A binder for this site on a NIPSNAP domain-containing protein from Bacteroidota has to cover nonpolar side chains while accommodating the charged and hydrogen-bonding groups among them, on a surface built from helices, strands and loops. Mutations in a 94-residue helical minibinder were tried against this site, and each mutant was compared with the best design so far, termed the reference. All structures and outcomes described here were model predictions, and none was measured experimentally.

Target sequence: MYIVRDIFQLKFGMFKEAIAAMRKASKHNLLPSQQFTILSDFTGDAYRLVLESNYSSLAEFEHFLTHGMADPKWQEFYGEFKNYIVSSHREIMKRHDVS

Starting binder sequence: MSKKEKEEKEIKKILKDFEKKLDKLYKKAKKILKKSKDEDAPEYVMALLLNEYSEALMENAGNQKAVKKIVKVAKEYSKKFKELIKEVKEEKKQ

The two are predicted to dock like this:
């Protein structure tokens, strides 16, 4: 199980626009079909939007990259979304069950 | 220079830069796979490769021609990396 965390530093004042774009992307099934969570700072650095996506394999992640992110609708979404962010950072984490 | 010619030249540069990064990663991956005793090294190398694909797709979002060609190159390199992983695994069996 892999967690892909995309950490977006938002432009000041663009939170509502960024979250609205994410909601629209979700409504059109443009985000990963696996489990995902959208988070924002409650405390901390402020003005961050975090997308955590779960993949059962790296093959599923590759499929999203080459089909999902290559889809013109996804490109349109991200082309708009890019206007609301200063930068992004990605972390790929492997989940370990310790039970 | 026409608008079309500028676009084609830019896309060629984007692909050349992308392939250069992937070739550099391939050399790094070969070293990692041969030297590492970690059984997760193949997955680690593939994750690094997929991260490069993601960066290229995010940078070029909205440029349909570039994205299509990036995907084509990515599929070729995925095959190349999987073959490398298989090759190194066979060498370690002895």
């Amino acid at each position: 199980m892999y967690i892909v965390r995309d950490i977006f530093q938002l432009k000041f004042g663009m939170f509502k626009e960024a979250i609205a774009a994410m909601r629209k992307a979700s409504k059109h099934n443009l985000l990963p079909s696996q489990q995902f969570t959208i988070l924002s700072d409650f405390t901390g650095d402020a003005y961050r939007l975090v997308l955590e996506s779960n993949y059962s394999s790296l093959a599923e992640f590759e499929h999203f990259l080459t089909h999902g992110m290559a889809d013109p609708k996804w490109q349109e979404f991200y082309g708009e979304f890019k206007n609301y962010i200063v930068s992004s950072h990605r972390e790929i984490m492997k989940r370990h069950d310790v039970s | 220079m026409s608008k079309k010619e500028k676009e084609e030249k830019e896309i060629k540069k984007i692909l050349k830069d992308f392939e250069k990064k992937l070739d550099k990663l391939y050399k790094k991956a070969k070293k990692i796979l041969k030297k590492s005793k970690d059984e997760d090294a193949p997955e680690y190398v593939m994750a690094l490769l997929l991260n490069e694909y993601s960066e290229a797709l995010m940078e070029n979002a909205g440029n349909q021609k570039a994205v299509k060609k990036i995907v084509k190159v990515a599929k070729e390199y995925s095959k190349k990396f999987k073959e490398l992983i298989k090759e190194v695994k066979e060498e370690k069996k002895q």

In the starting design, which was the first reference, binder helix 2 ran from target Y2 and K94 across L58, F61, L65 and M69 to Y78. A loop led into binder helix 3, which returned along target P72, T66 and E62.

The predicted verdict on D40E was unchanged binding. In helix 2, glutamate kept the salt bridge that aspartate had made with target K94 and also packed against that lysine, while binder M58 gained contact with target F8. Either acid appeared able to reach the charge, and D40 was retained.

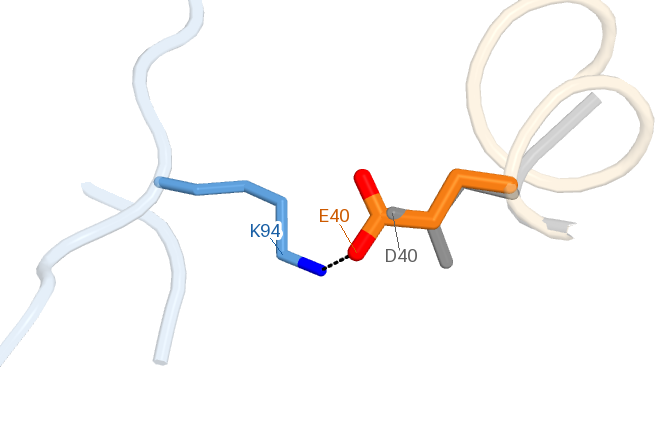
Binder mutation D40E beside target K94, with the old side chain in gray, the new one in orange and the target residue in blue. These views use one predicted model apiece and draw its polar contacts as dashes; the description keeps to bonds found in a majority of the models.

Our model suggested that L50F hindered recognition of the target. Leucine, in the middle of helix 2, lay against target L58, F61, E62 and L65, and phenylalanine touched the same residues. The contacts did not explain the decline, although a rigid ring may have suited this surface less well. L50 was kept.

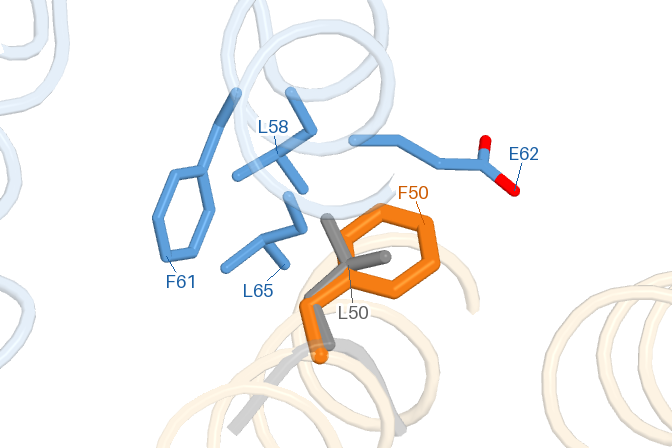
Binder mutation L50F with target L58, F61, E62 and L65.

For the L50V mutant, binding was expected to be weaker than that of the reference. Valine still met target F61 and E62 but no longer reached L58 or L65, and nearby binder Y53 exchanged target L65 for E62. The shorter side chain probably covered too little of the nonpolar patch, and it was not adopted.

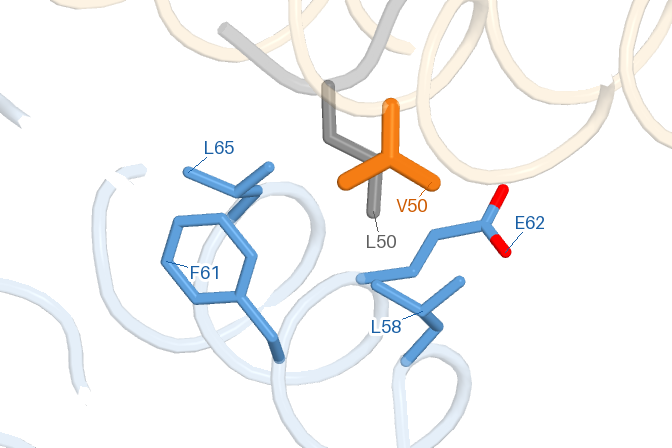
Binder mutation L50V with target L58, F61, E62 and L65.

The A47L mutant's engagement with the target was predicted to remain steady. Alanine at this helix 2 position touched target L58 and I92, whereas leucine touched Y2 and L58. Elsewhere, binder A61 gained a backbone hydrogen bond to target K82, and binder D40 lost its salt bridge. These changes may have offset one another, and the reference stood.

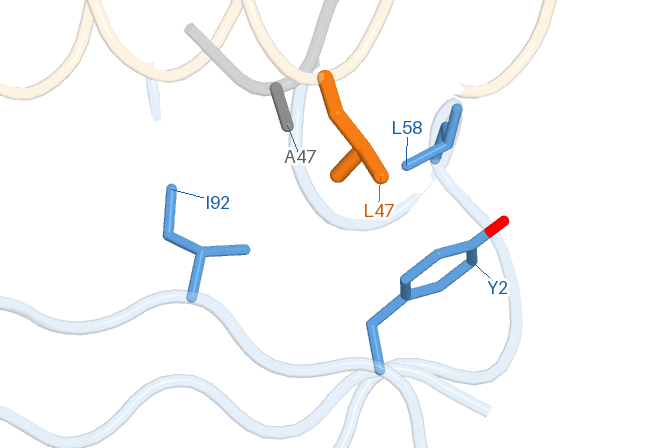
Binder mutation A47L with target Y2, L58 and I92.

Bearing N51D/A61F/V71L/K82R, the binder was predicted to bind less strongly. D51 in helix 2 rested on target I92, and the new loop phenylalanine extended alanine's contact with target Y78 to G79 and K82. In helix 3, L71 and R82 preserved the contact with target T66 and the salt bridge to target E62, respectively. However, binder A47, Y53 and Q64 came away from target L58, L65 and P72. No single mutation could be blamed, and none was kept.

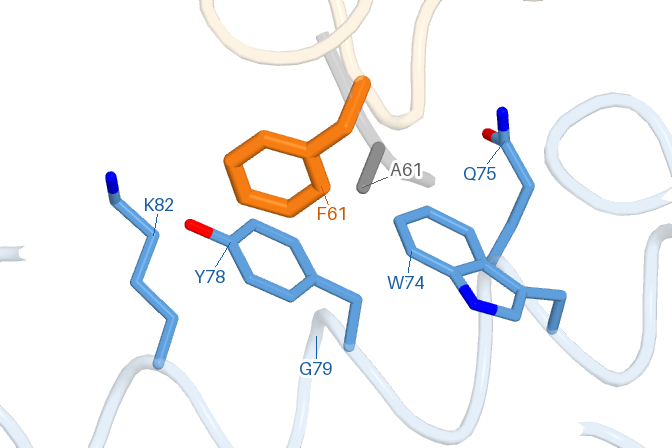
Binder mutation A61F with target W74, Q75, Y78, G79 and K82.

V67A was evaluated for its effect on binding, and the computed call was neutral. Shortening this helix 3 side chain removed contact with target A70 but preserved that with Q75. Binder loop residues A61 and G62 gained backbone hydrogen bonds to target K82 and Q75, perhaps in compensation. The reference was unchanged.

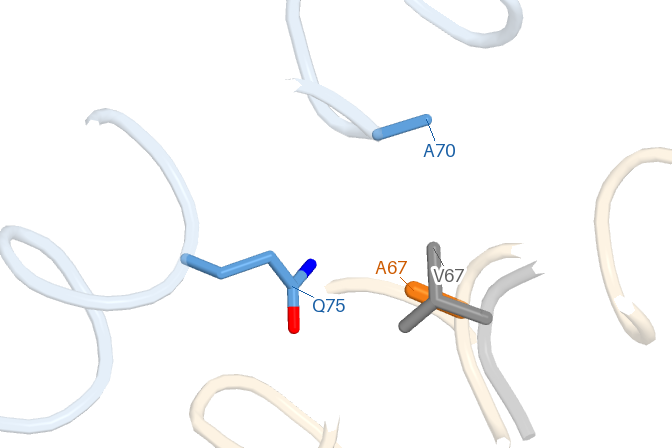
Binder mutation V67A with target A70 and Q75.

The modelled verdict on N63S was unchanged binding. Asparagine and serine alike only grazed target Q75 from the binder loop, so exchanging one small polar group for another probably mattered little to the interface. N63 was retained.

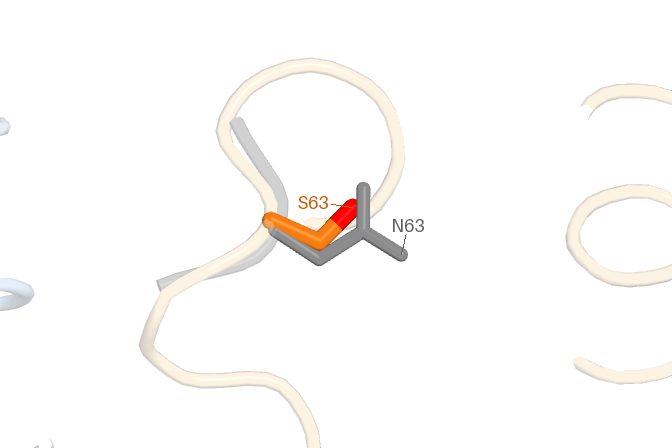
Binder mutation N63S, with no target residue near enough to be drawn.

Our model suggested that L50A hindered recognition of the target. Alanine kept only target F61 from leucine's former partners, giving up L58, E62 and L65. Binder Y53 and S54 picked up contacts with target T66 and L65, while binder V71 lost T66. As with valine, poorer coverage of the nonpolar patch was the likely cost, and leucine stayed.

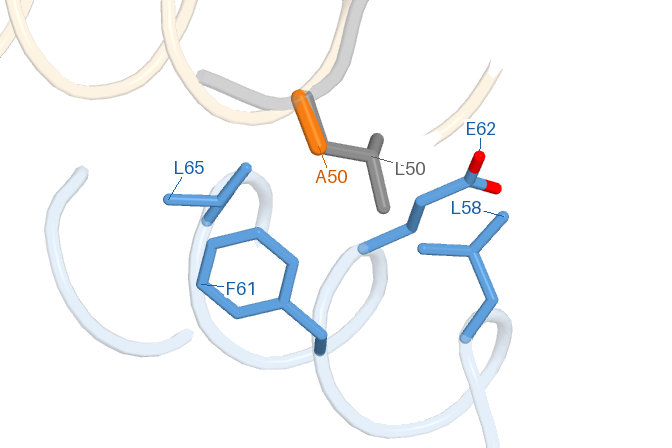
Binder mutation L50A with target L58, F61, E62 and L65.

For the A47F mutant, binding was expected to be weaker than that of the reference. Phenylalanine added target Y2 and F61 to alanine's contacts with L58 and I92, but binder L50, one helical turn away, lost contact with target L58. Since leucine had been tolerated here, the bulkier ring may have crowded its neighbor. The mutation was dropped.

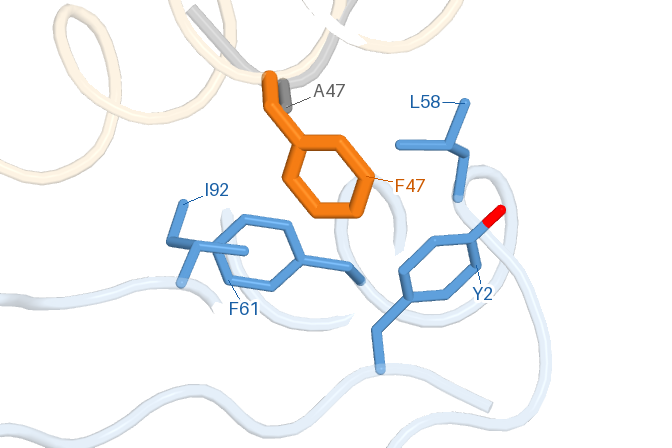
Binder mutation A47F with target Y2, L58, F61 and I92.

The Y53W mutant's engagement with the target was predicted to intensify. Tyrosine in helix 2 had rested on target L65, and tryptophan spanned both L65 and E62. The broader indole plausibly covered the aliphatic part of the glutamate as well as the leucine, outweighing the loss of packing between binder V71 and target T66. This mutant became the reference.

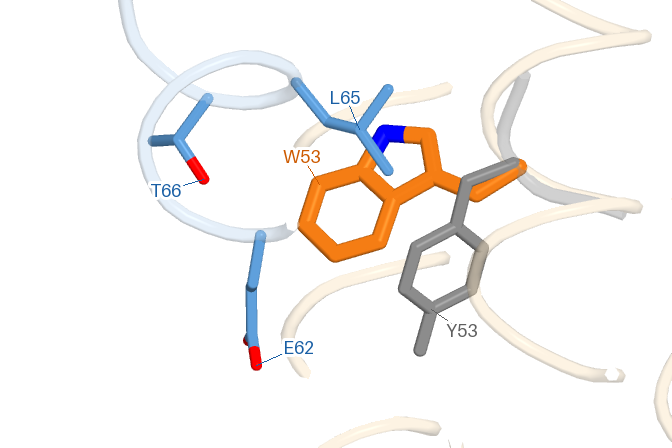
Binder mutation Y53W with target E62, L65 and T66.

Bearing D40E/E43V/L57F/V71A, the binder was predicted to bind far less strongly. In helix 2, E40 kept the salt bridge to target K94, and F57 kept leucine's contacts with target L65 and M69. V43 lay against target Y2 and L58 but lacked glutamate's hydrogen bond to Y2 and salt bridge to K94. In helix 3, A71 lost valine's already marginal contacts. Binder L50, W53 and Q64 also withdrew from target L58, E62 and P72. The large decline could not be assigned to one mutation, and the set was discarded.

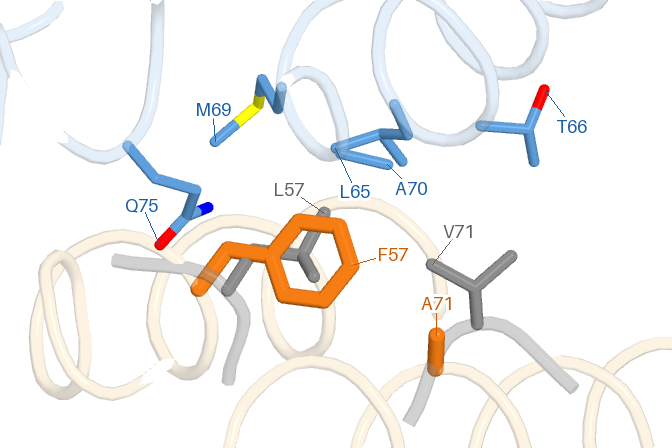
Binder mutations L57F/V71A with target L65, T66, M69, A70 and Q75.

N51S was evaluated for its effect on binding, and the predicted call was neutral. In the reference, this helix 2 asparagine leaned on target I92, whereas serine only brushed R90 and I92. That packing apparently contributed little, and N51 remained.

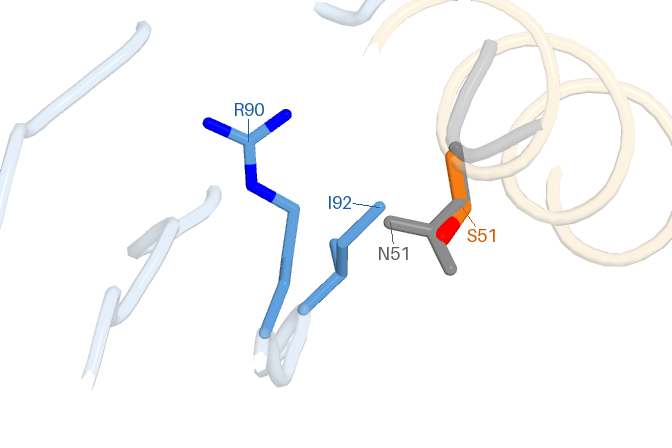
Binder mutation N51S with target R90 and I92.

The computed verdict on E43V alone was reduced binding. Valine again replaced the hydrogen bond to target Y2 and the salt bridge to K94 with nonpolar contacts to Y2 and L58, suggesting that this end of helix 2 benefited from a polar partner for the target. The decline was smaller than that of the combined mutant, so the other mutations had probably contributed there. The reference stood.

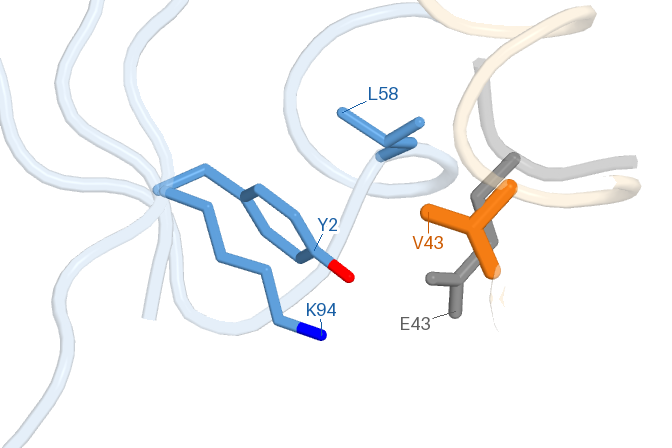
Binder mutation E43V with target Y2, L58 and K94.

Our model suggested that A47S did not affect recognition of the target. Alanine touched target L58 in this reference, and serine touched I92 instead. A small hydroxyl seemed to be accommodated without advantage, and A47 was kept.

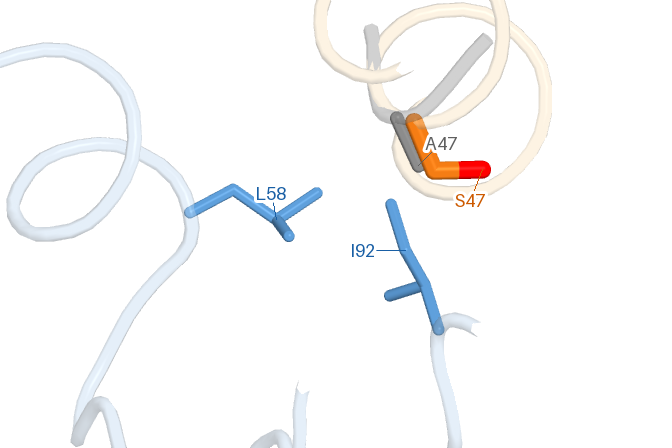
Binder mutation A47S with target L58 and I92.

For the S54A mutant, binding was expected to be stronger than that of the reference. Serine in helix 2 had hydrogen-bonded to target R90, whereas alanine made only glancing contact with F61, L65, M69 and R90. Binder N51 now bonded to target R90 through both backbone and side chain, and binder A47 regained target I92. Removing the hydroxyl may have freed the arginine for a better partner while suiting the nonpolar surroundings. S54A was carried forward with Y53W.

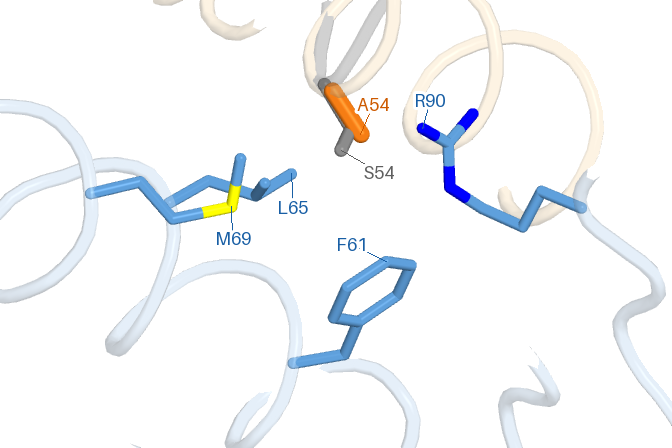
Binder mutation S54A with target F61, L65, M69 and R90.

The K82Q mutant's engagement with the target was predicted to remain steady. Binder K82 in helix 3 had formed a salt bridge with target E62, and glutamine made no persistent contact. The ion pair apparently added little, as is common where water competes for the charges. The lysine was retained.

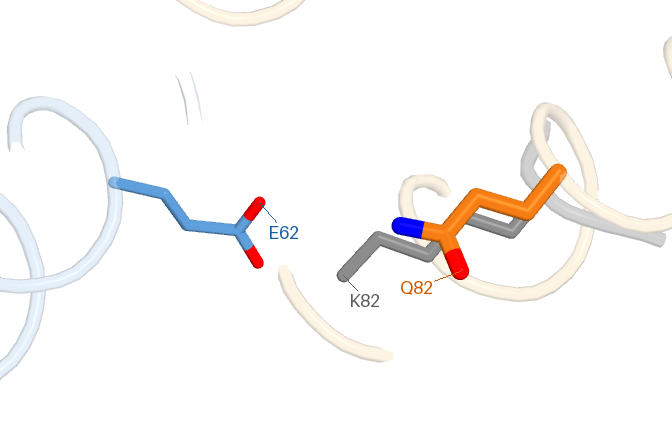
Binder mutation K82Q with target E62.

Bearing K75Q, the binder was predicted to bind with about the same strength. The helix 3 lysine had lain against target T66, which glutamine scarcely reached, suggesting that this contact was dispensable. The reference did not change.

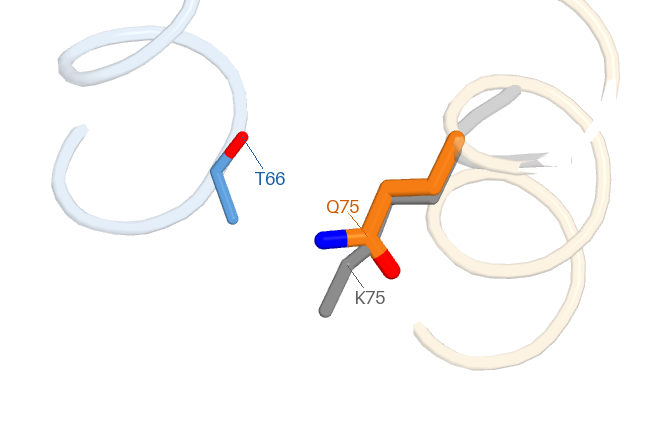
Binder mutation K75Q with target T66.

K27P/E43D/V67A/K75Q was evaluated for its effect on binding, and the computed call was favorable. Position 27 in helix 1 had no lasting target contact before or after. Binder D43 gave up the salt bridge to target K94 but kept the hydrogen bond to Y2 and now packed against Y2 and L58. Binder A67 kept target Q75 but lost A70, and binder Q75 only skimmed target T66. Elsewhere, binder W53 reached target T66, and binder Q64 hydrogen-bonded to the backbone of target A70. V67A and K75Q had each been neutral alone, the former on an earlier reference, which made E43D a plausible contributor, but neither it nor K27P was isolated. The whole set was adopted.

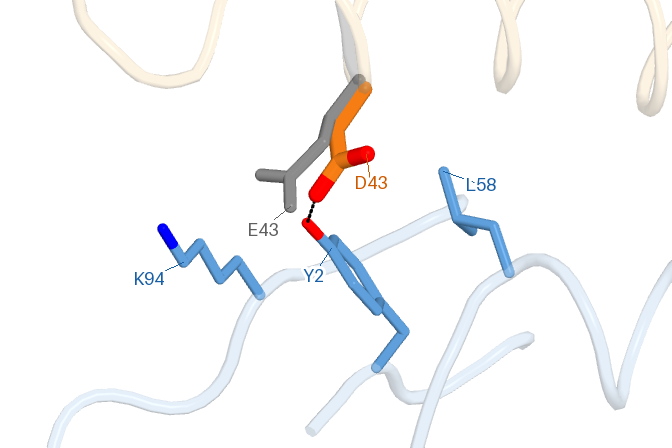
Binder mutation E43D with target Y2, L58 and K94.

The best design overall thus carried K27P/E43D/Y53W/S54A/V67A/K75Q. It ranked far above the starting design, and its interface was predicted with confidence.

Final binder sequence: MSKKEKEEKEIKKILKDFEKKLDKLYPKAKKILKKSKDEDAPDYVMALLLNEWAEALMENAGNQKAAKKIVKVAQEYSKKFKELIKEVKEEKKQ

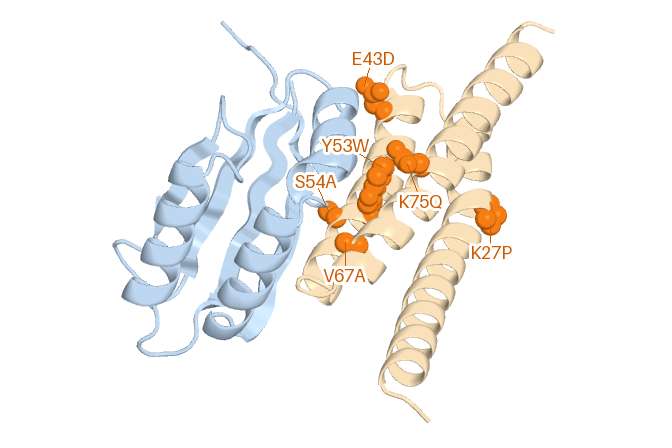
The whole final complex, with the target in pale blue, the binder in pale orange and the side chains that differ from the start as orange spheres.

Taken together, the predictions favored a closely fitted nonpolar face on binder helix 2, set against target L58, F61, L65 and M69. Leucine was preferred at binder position 50, tryptophan over tyrosine at 53 and alanine over serine at 54, while position 47 accepted alanine, serine or leucine. Binder L57 and M58 continued this face toward target M69 and Y78, although their contributions were not tested singly.

Around that face, the predictions favored polar partners for the target's strand residues: an acid at binder position 43 that could hydrogen-bond to target Y2, either acid at 40 facing target K94 and, in the final model, binder N51 and E55 engaging target R90. Binder positions 63, 67, 75 and 82 tolerated the single mutations tried. The changes to avoid, by these predictions, were a shorter side chain at 50, phenylalanine at 47 or 50, and valine in place of the acid at 43.